# Designing a minibinder against a tick secreted protein

The target was the putative 8.9 kDa secreted protein from Ixodes.

Target sequence: MPSPVGVLYAAAVVVAFCHISDGSISRVAVPVKNGKCAYDGHLLSHNYALDRQSPCEKVICDTKQRVVYIGLCSPVANPENCEIRTREERYPYCCPQPYCGKP

Starting binder: DEEELEREIIKMEIKADLLIQKLMSLAYSKRRKEAKKILKKFERTYRRFKRFMKRNRKDKSYSEVRRKFRKFYRRFLYVKRYVKKAEQ

The two are predicted to dock like this:
């Protein structure tokens, strides 16, 4: 039987190569109603990941800690001052992106 | 402990989506060489992880990680097509 160490190894392989900081993750305390996180009009089961468009965010419920983890859009680097565009799609595709025109 | 592991898995899921955002941002800003470097590095890791999950497909101790991996796999294929399309 693989140990919790084996599960950590598999998760660490994915995370180690993403090179993404925690700066875009928020943690928000929420009520838990009937075993579900109550967040912004949604009832979310434990570990359920809701990908939203408006606002553009990912919401993951943790009923044990009575919080939701919110994946935010990363800050937009725009040194060329290009137009910032958004798409009508769910997180992360709705995040603002610089559009510097066609190649 | 189990609660800490669950929190790290949640962080992993969000970080994976942030990588997708970065790849899309680079592709739309005409920084295709950077996007290709990041995609190649991630793809090597992704293939290694995919092989691991295949070898262990009947092991229920990986069930939560396996579920999150399947969910993310579709997103990876989606962004991969967009990065390739931007190269044209």
């Amino acid at each position: 039987m693989p140990s919790p160490v084996g599960v950590l190894y598999a998760a660490a392989v994915v995370v180690a190569f993403c090179h993404i900081s925690d700066g875009s993750i928020s943690r928000v305390a929420v009520p838990v109603k009937n075993g579900k996180c109550a967040y912004d009009g949604h009832l979310l089961s434990h570990n359920y990941a809701l990908d939203r468009q408006s606002p553009c965010e990912k919401v993951i419920c943790d009923t044990k800690q009575r919080v939701v983890y919110i994946g935010l859009c990363s800050p937009v680097a725009n040194p060329e001052n290009c137009e910032i565009r958004t798409r009508e799609e769910r997180y992360p595709y709705c995040c603002p992106q610089p559009y510097c025109g066609k190649p | 402990d189990e609660e800490e592991l669950e929190r790290e898995i949640i962080k992993m899921e969000i970080k994976a989506d942030l990588l997708i955002q970065k790849l899309m941002s680079l592709a739309y800003s005409k920084r295709r060489k950077e996007a290709k470097k990041i995609l190649k590095k991630f793809e090597r890791t992704y293939r290694r992880f995919k092989r691991f999950m295949k070898r262990n497909r009947k092991d229920k101790s990986y069930s939560e990680v396996r579920r999150k991996f399947r969910k993310f796999y579709r997103r990876f294929l989606y962004v991969k097509r967009y990065v390739k399309k931007a190269e044209q």

All structures and binding effects here were computed and would need to be confirmed by experiment.

## 1. L18F + E64D

Predicted affinity was higher with L18F + E64D, and this variant became the reference. In helix 1, L18 had packed against target I20 and S24, whereas the broader F18 ring covered G23, S24 and I25. In helix 3, the shorter D64 lost a hydrogen bond to target N47. The ring was the likelier source of the gain, though neither substitution was tested alone.

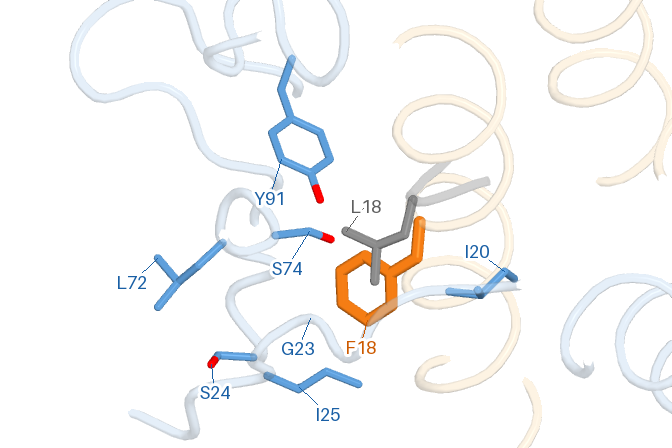
L18F near target G23, S24 and I25, with the old side chain gray, the new one orange and target residues blue. These views use one predicted model apiece and draw its polar contacts as dashes; the text follows the consensus of the predictions, so the two can differ.

## 2. E13M + I20Q + F42T

Computed binding went down with E13M + I20Q + F42T. In helix 1, M13 kept little of the glutamate's packing against target K58 and I60. Polar Q20 left target P92 and Y93, ring surfaces that had probably suited isoleucine. Position 42 made no lasting target contact in either form.

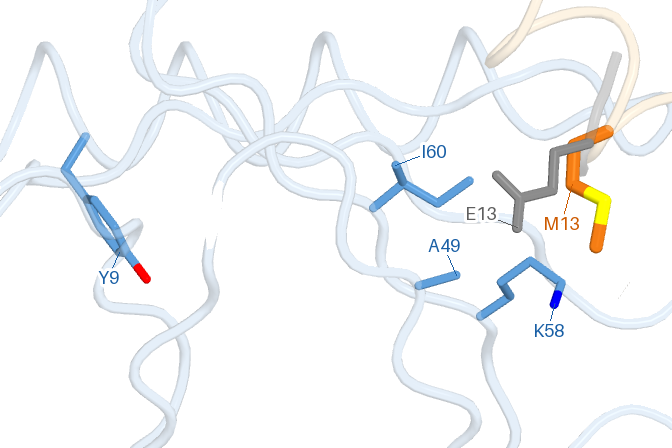
E13M near target K58 and I60.

## 3. F42L + K68R

F42L + K68R was predicted to impair binding. R68, in helix 3, gained a hydrogen bond to the target's N47 backbone, while L42 stayed off the interface. However, the binder shifted, costing E6 its salt bridge to target K64 and E13 its packing. Those losses may have outweighed the new bond.

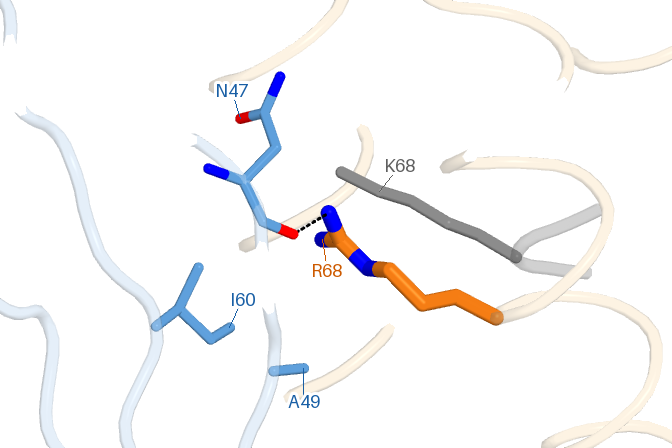
K68R near target N47, A49 and I60.

## 4. I10T + M24L + T45L

Predicted affinity was lower for I10T + M24L + T45L. In helix 1, I10 had rested on target I60 and Y69, but the smaller, polar threonine only grazed I60 and N47. L24 preserved packing on target Y93 and Q97, and L45 made no stable contact. Lost hydrophobic packing at position 10 was a plausible cause.

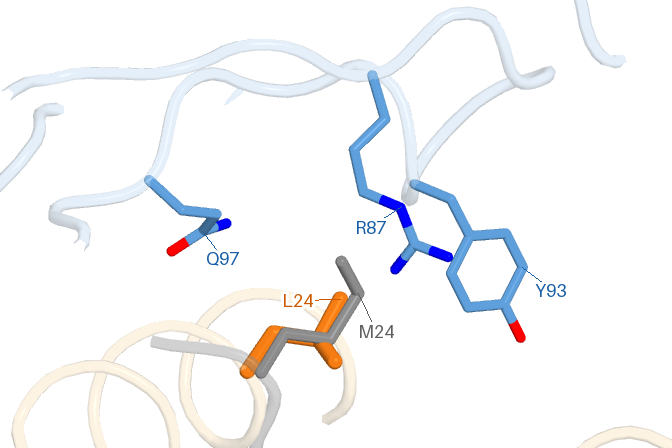
M24L near target R87, Y93 and Q97.

## 5. E6V + K68I

With E6V + K68I, predicted binding was reduced. E6, in helix 1, had hydrogen-bonded to target H46 and N47 and formed a salt bridge with K64. Valine could do neither, and a new bridge from binder E3 to K64 apparently did not compensate. I68 lost only a marginal contact with target N47.

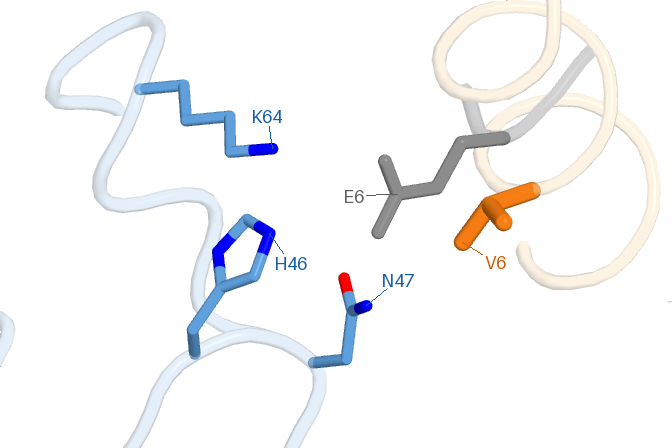
E6V near target H46, N47 and K64.

## 6. F52M

Computed binding fell with F52M alone. Neither side chain at this helix 2 position held a stable target contact, so the contacts did not explain the result.

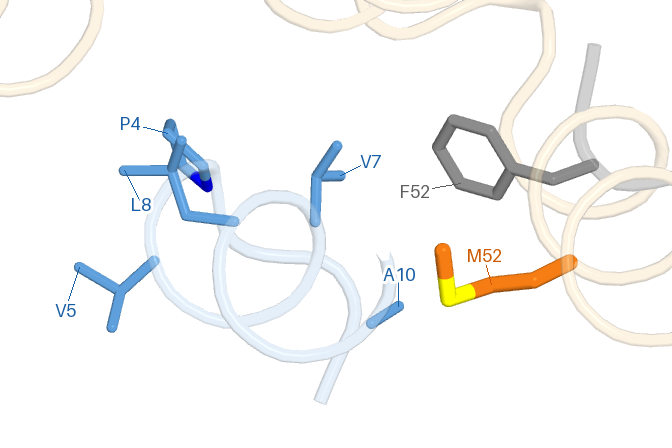
F52M with target V7, L8 and A10.

## 7. M12R + E13S + Y82F

M12R + E13S + Y82F lowered predicted affinity. Short S13 only brushed target K58, where glutamate had packed on both K58 and I60. Position 12 remained off the interface, and position 82 still grazed target R87. Binder I14 and F18 also lost some packing, suggesting that helix 1 sat less snugly.

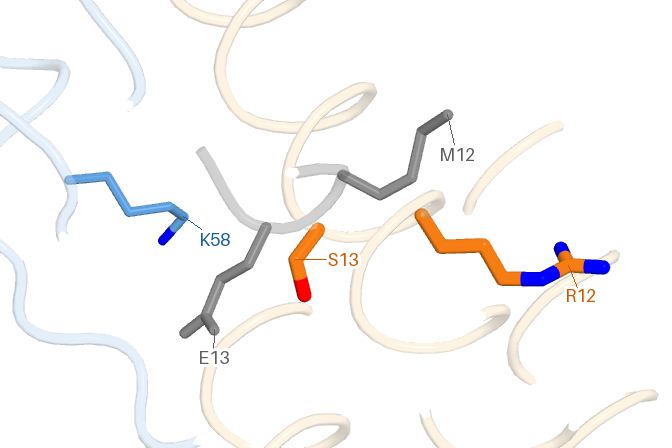
M12R and E13S near target K58, with the old binder laid onto the new pose.

## 8. L5V + I10L + E13M

L5V + I10L + E13M was predicted to impair binding severely. No reliable binding arrangement emerged, so the new contacts could not be interpreted. In the reference, binder I10 and E13 had both packed on target I60, and changing them together may have unsettled that patch.

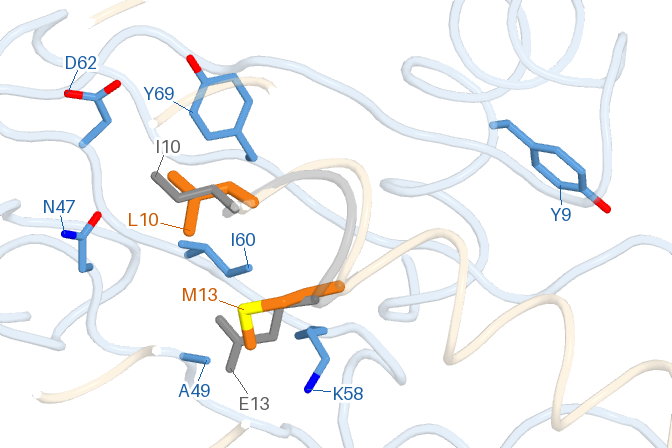
I10L and E13M near target K58, I60 and Y69.

## 9. E13S + K22L

Computed binding dropped sharply with E13S + K22L. Serine again retained little contact with target K58 and I60. L22 gained packing on target I20, but binder Q21 lost a hydrogen bond to target S74. These changes did not clearly account for so large a drop.

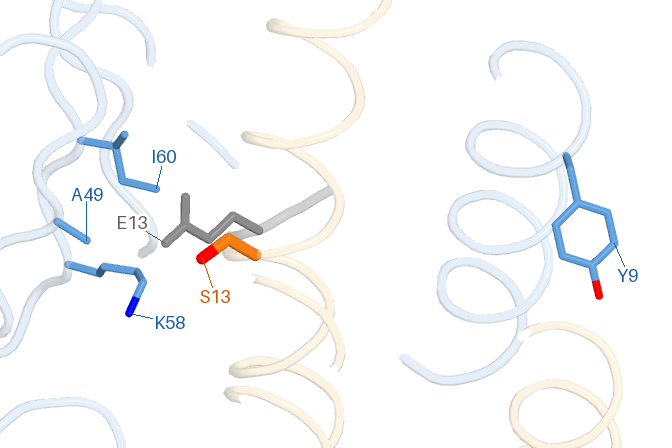
E13S near target K58 and I60.

## 10. K15E + K22R + R75E

Predicted binding was improved by K15E + K22R + R75E, which became the reference. In helix 3, R75 had bridged to target D51 but lain close to positive K58. E75 removed both interactions and itself sat near negative D51. Neither E15 nor R22 held a target contact, although K15 had packed on I25.

The binder shifted, letting its K71 bridge to target D51 and its K68 hydrogen-bond to the N47 backbone, while I10 and E13 lost packing. The gain may have come from this repositioning.

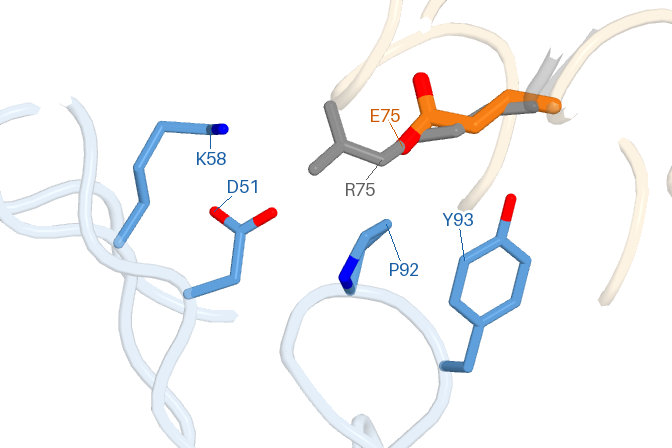
R75E near target D51, K58 and Y93.

## 11. K30E

Predicted affinity was much lower with K30E. In the loop after helix 1, K30 had packed against target E80 and made a backbone hydrogen bond to it. E30 kept neither contact, plausibly because the two glutamates repelled each other.

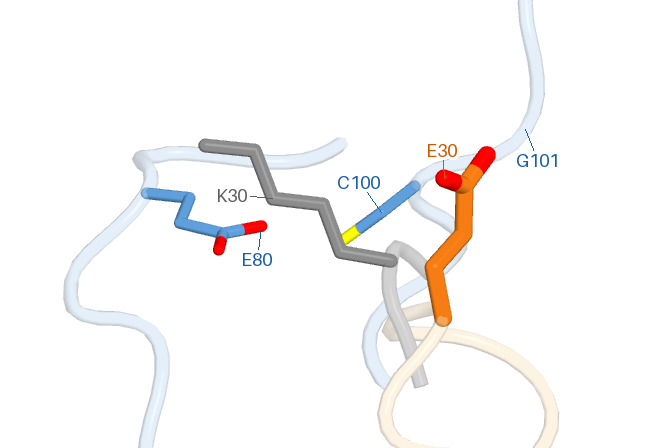
K30E near target E80, C100 and G101.

## 12. Y82R

Computed binding went up with Y82R, and the variant became the reference. The helix 3 tyrosine had only skimmed target R87. Arginine formed a salt bridge with target E89 and packed on Y93, apparently outweighing its closeness to positive R87. As the binder shifted, E75 also bridged to target R90. Binder K30 lost its packing on E80, so that contact seemed dispensable.

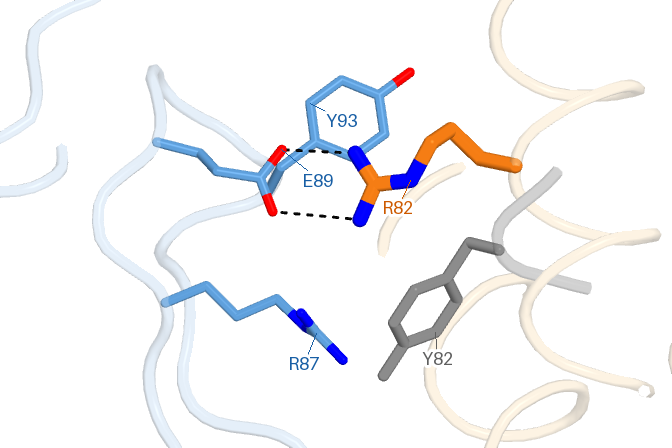
Y82R near target R87, E89 and Y93.

## 13. I10T + M24L

I10T + M24L reduced predicted binding. T10 still packed on target I60 but lost Y69, whereas L24 kept Y93 and added Q97. Binder R82 also slipped off Y93. As in variant 4, threonine seemed a poor match for the hydrophobic patch, though leucine's effect was never separated from it.

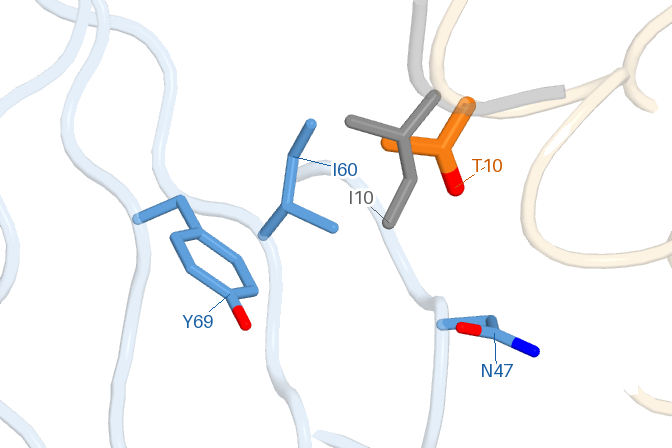
I10T near target N47, I60 and Y69.

## 14. E6N + E15T

Predicted affinity was lower with E6N + E15T. T15 gained packing on target F17 and C18, but N6 lost the hydrogen bonds to H46 and N47 and the salt bridge to K64. Since valine had also lost these, polarity alone seemed insufficient: glutamate's reach and charge probably mattered.

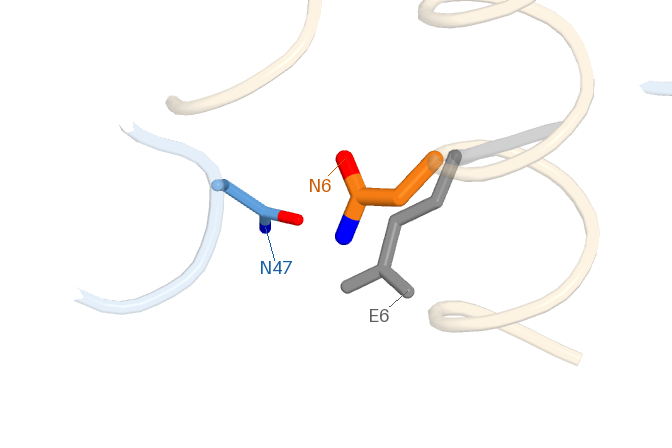
E6N near target N47, with the old binder laid onto the new pose.

## 15. I10A + Q21N + K71E

Computed binding went down steeply with I10A + Q21N + K71E. A10 kept target I60 but lost Y69. Q21 had hydrogen-bonded to the target's S74 backbone and packed on P92 and C95, whereas the shorter N21 bonded only to Q97. E71 lost faint contacts with target A49 and D51. Shortening two interface side chains probably contributed.

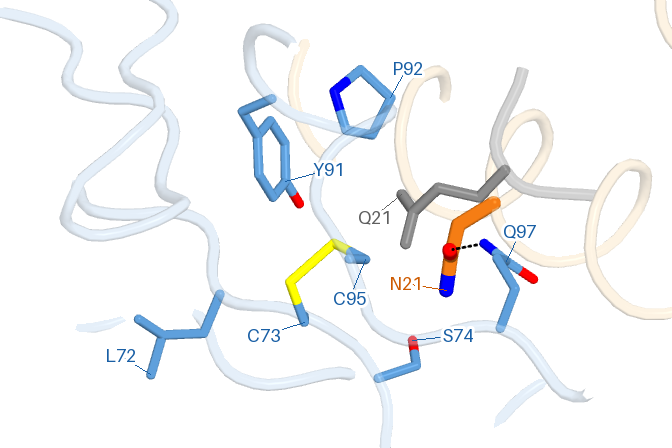
Q21N near target S74, P92, C95 and Q97.

## 16. I14F + T45L

I14F + T45L was predicted to improve binding and became the reference. In helix 1, I14 had packed only on target I25, while F14 spread across I25, K58, I60, Y69, I70 and G71. L45 made no stable target contact, so the ring's fit to this largely hydrophobic strand surface was the likelier explanation.

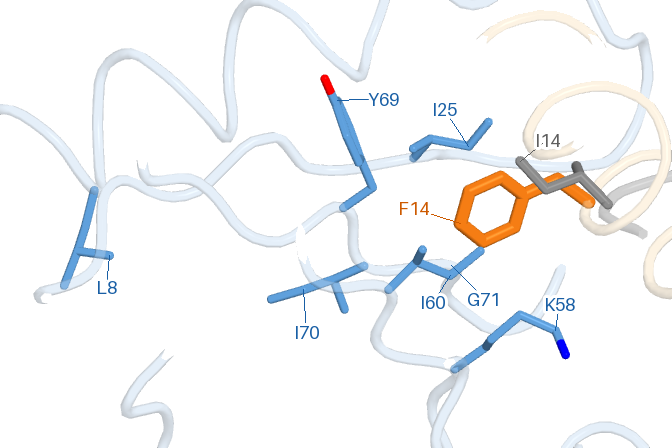
I14F near target I25, K58, I60, Y69, I70 and G71.

## The resulting design

Variant 16 was the best overall, with a confidently modelled interface and far higher predicted affinity than the start. It carried I14F + K15E + L18F + K22R + T45L + E64D + R75E + Y82R.

Final binder: DEEELEREIIKMEFEADFLIQRLMSLAYSKRRKEAKKILKKFERLYRRFKRFMKRNRKDKSYSDVRRKFRKFYREFLYVKRRVKKAEQ

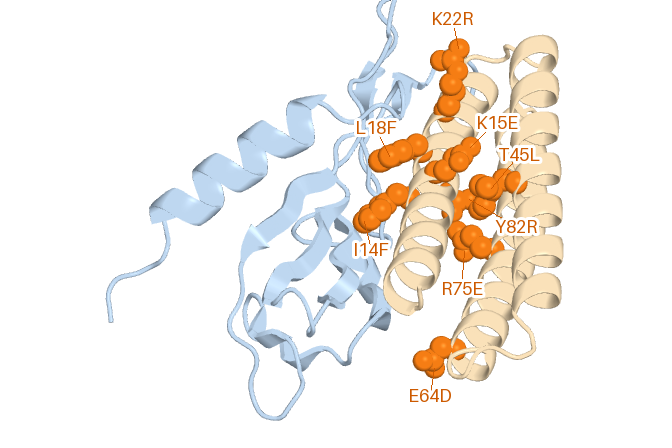
The final complex, with the target pale blue, the binder pale orange and side chains that differ from the start as orange spheres.

## What this target wants

The predictions favored large hydrophobic side chains along binder helix 1: I10 on target I60 and Y69, F14 across the neighboring strands, F18 beside I25, and I20 on P92 and Y93. Around them, they favored polar side chains with reach, notably E6 for target H46, N47 and K64, and Q21 for S74. Binder D17 bridged to target K58 and Y28 hydrogen-bonded to R87, though neither was varied. In helix 3, R82 and E75 complemented target E89 and R90.

The predictions disfavored glutamate at binder position 30 and methionine at 52. Every variant replacing E6, I10, E13, I20 or Q21 also had lower predicted affinity, although each carried other substitutions, so these residues were worth keeping without being individually proven essential.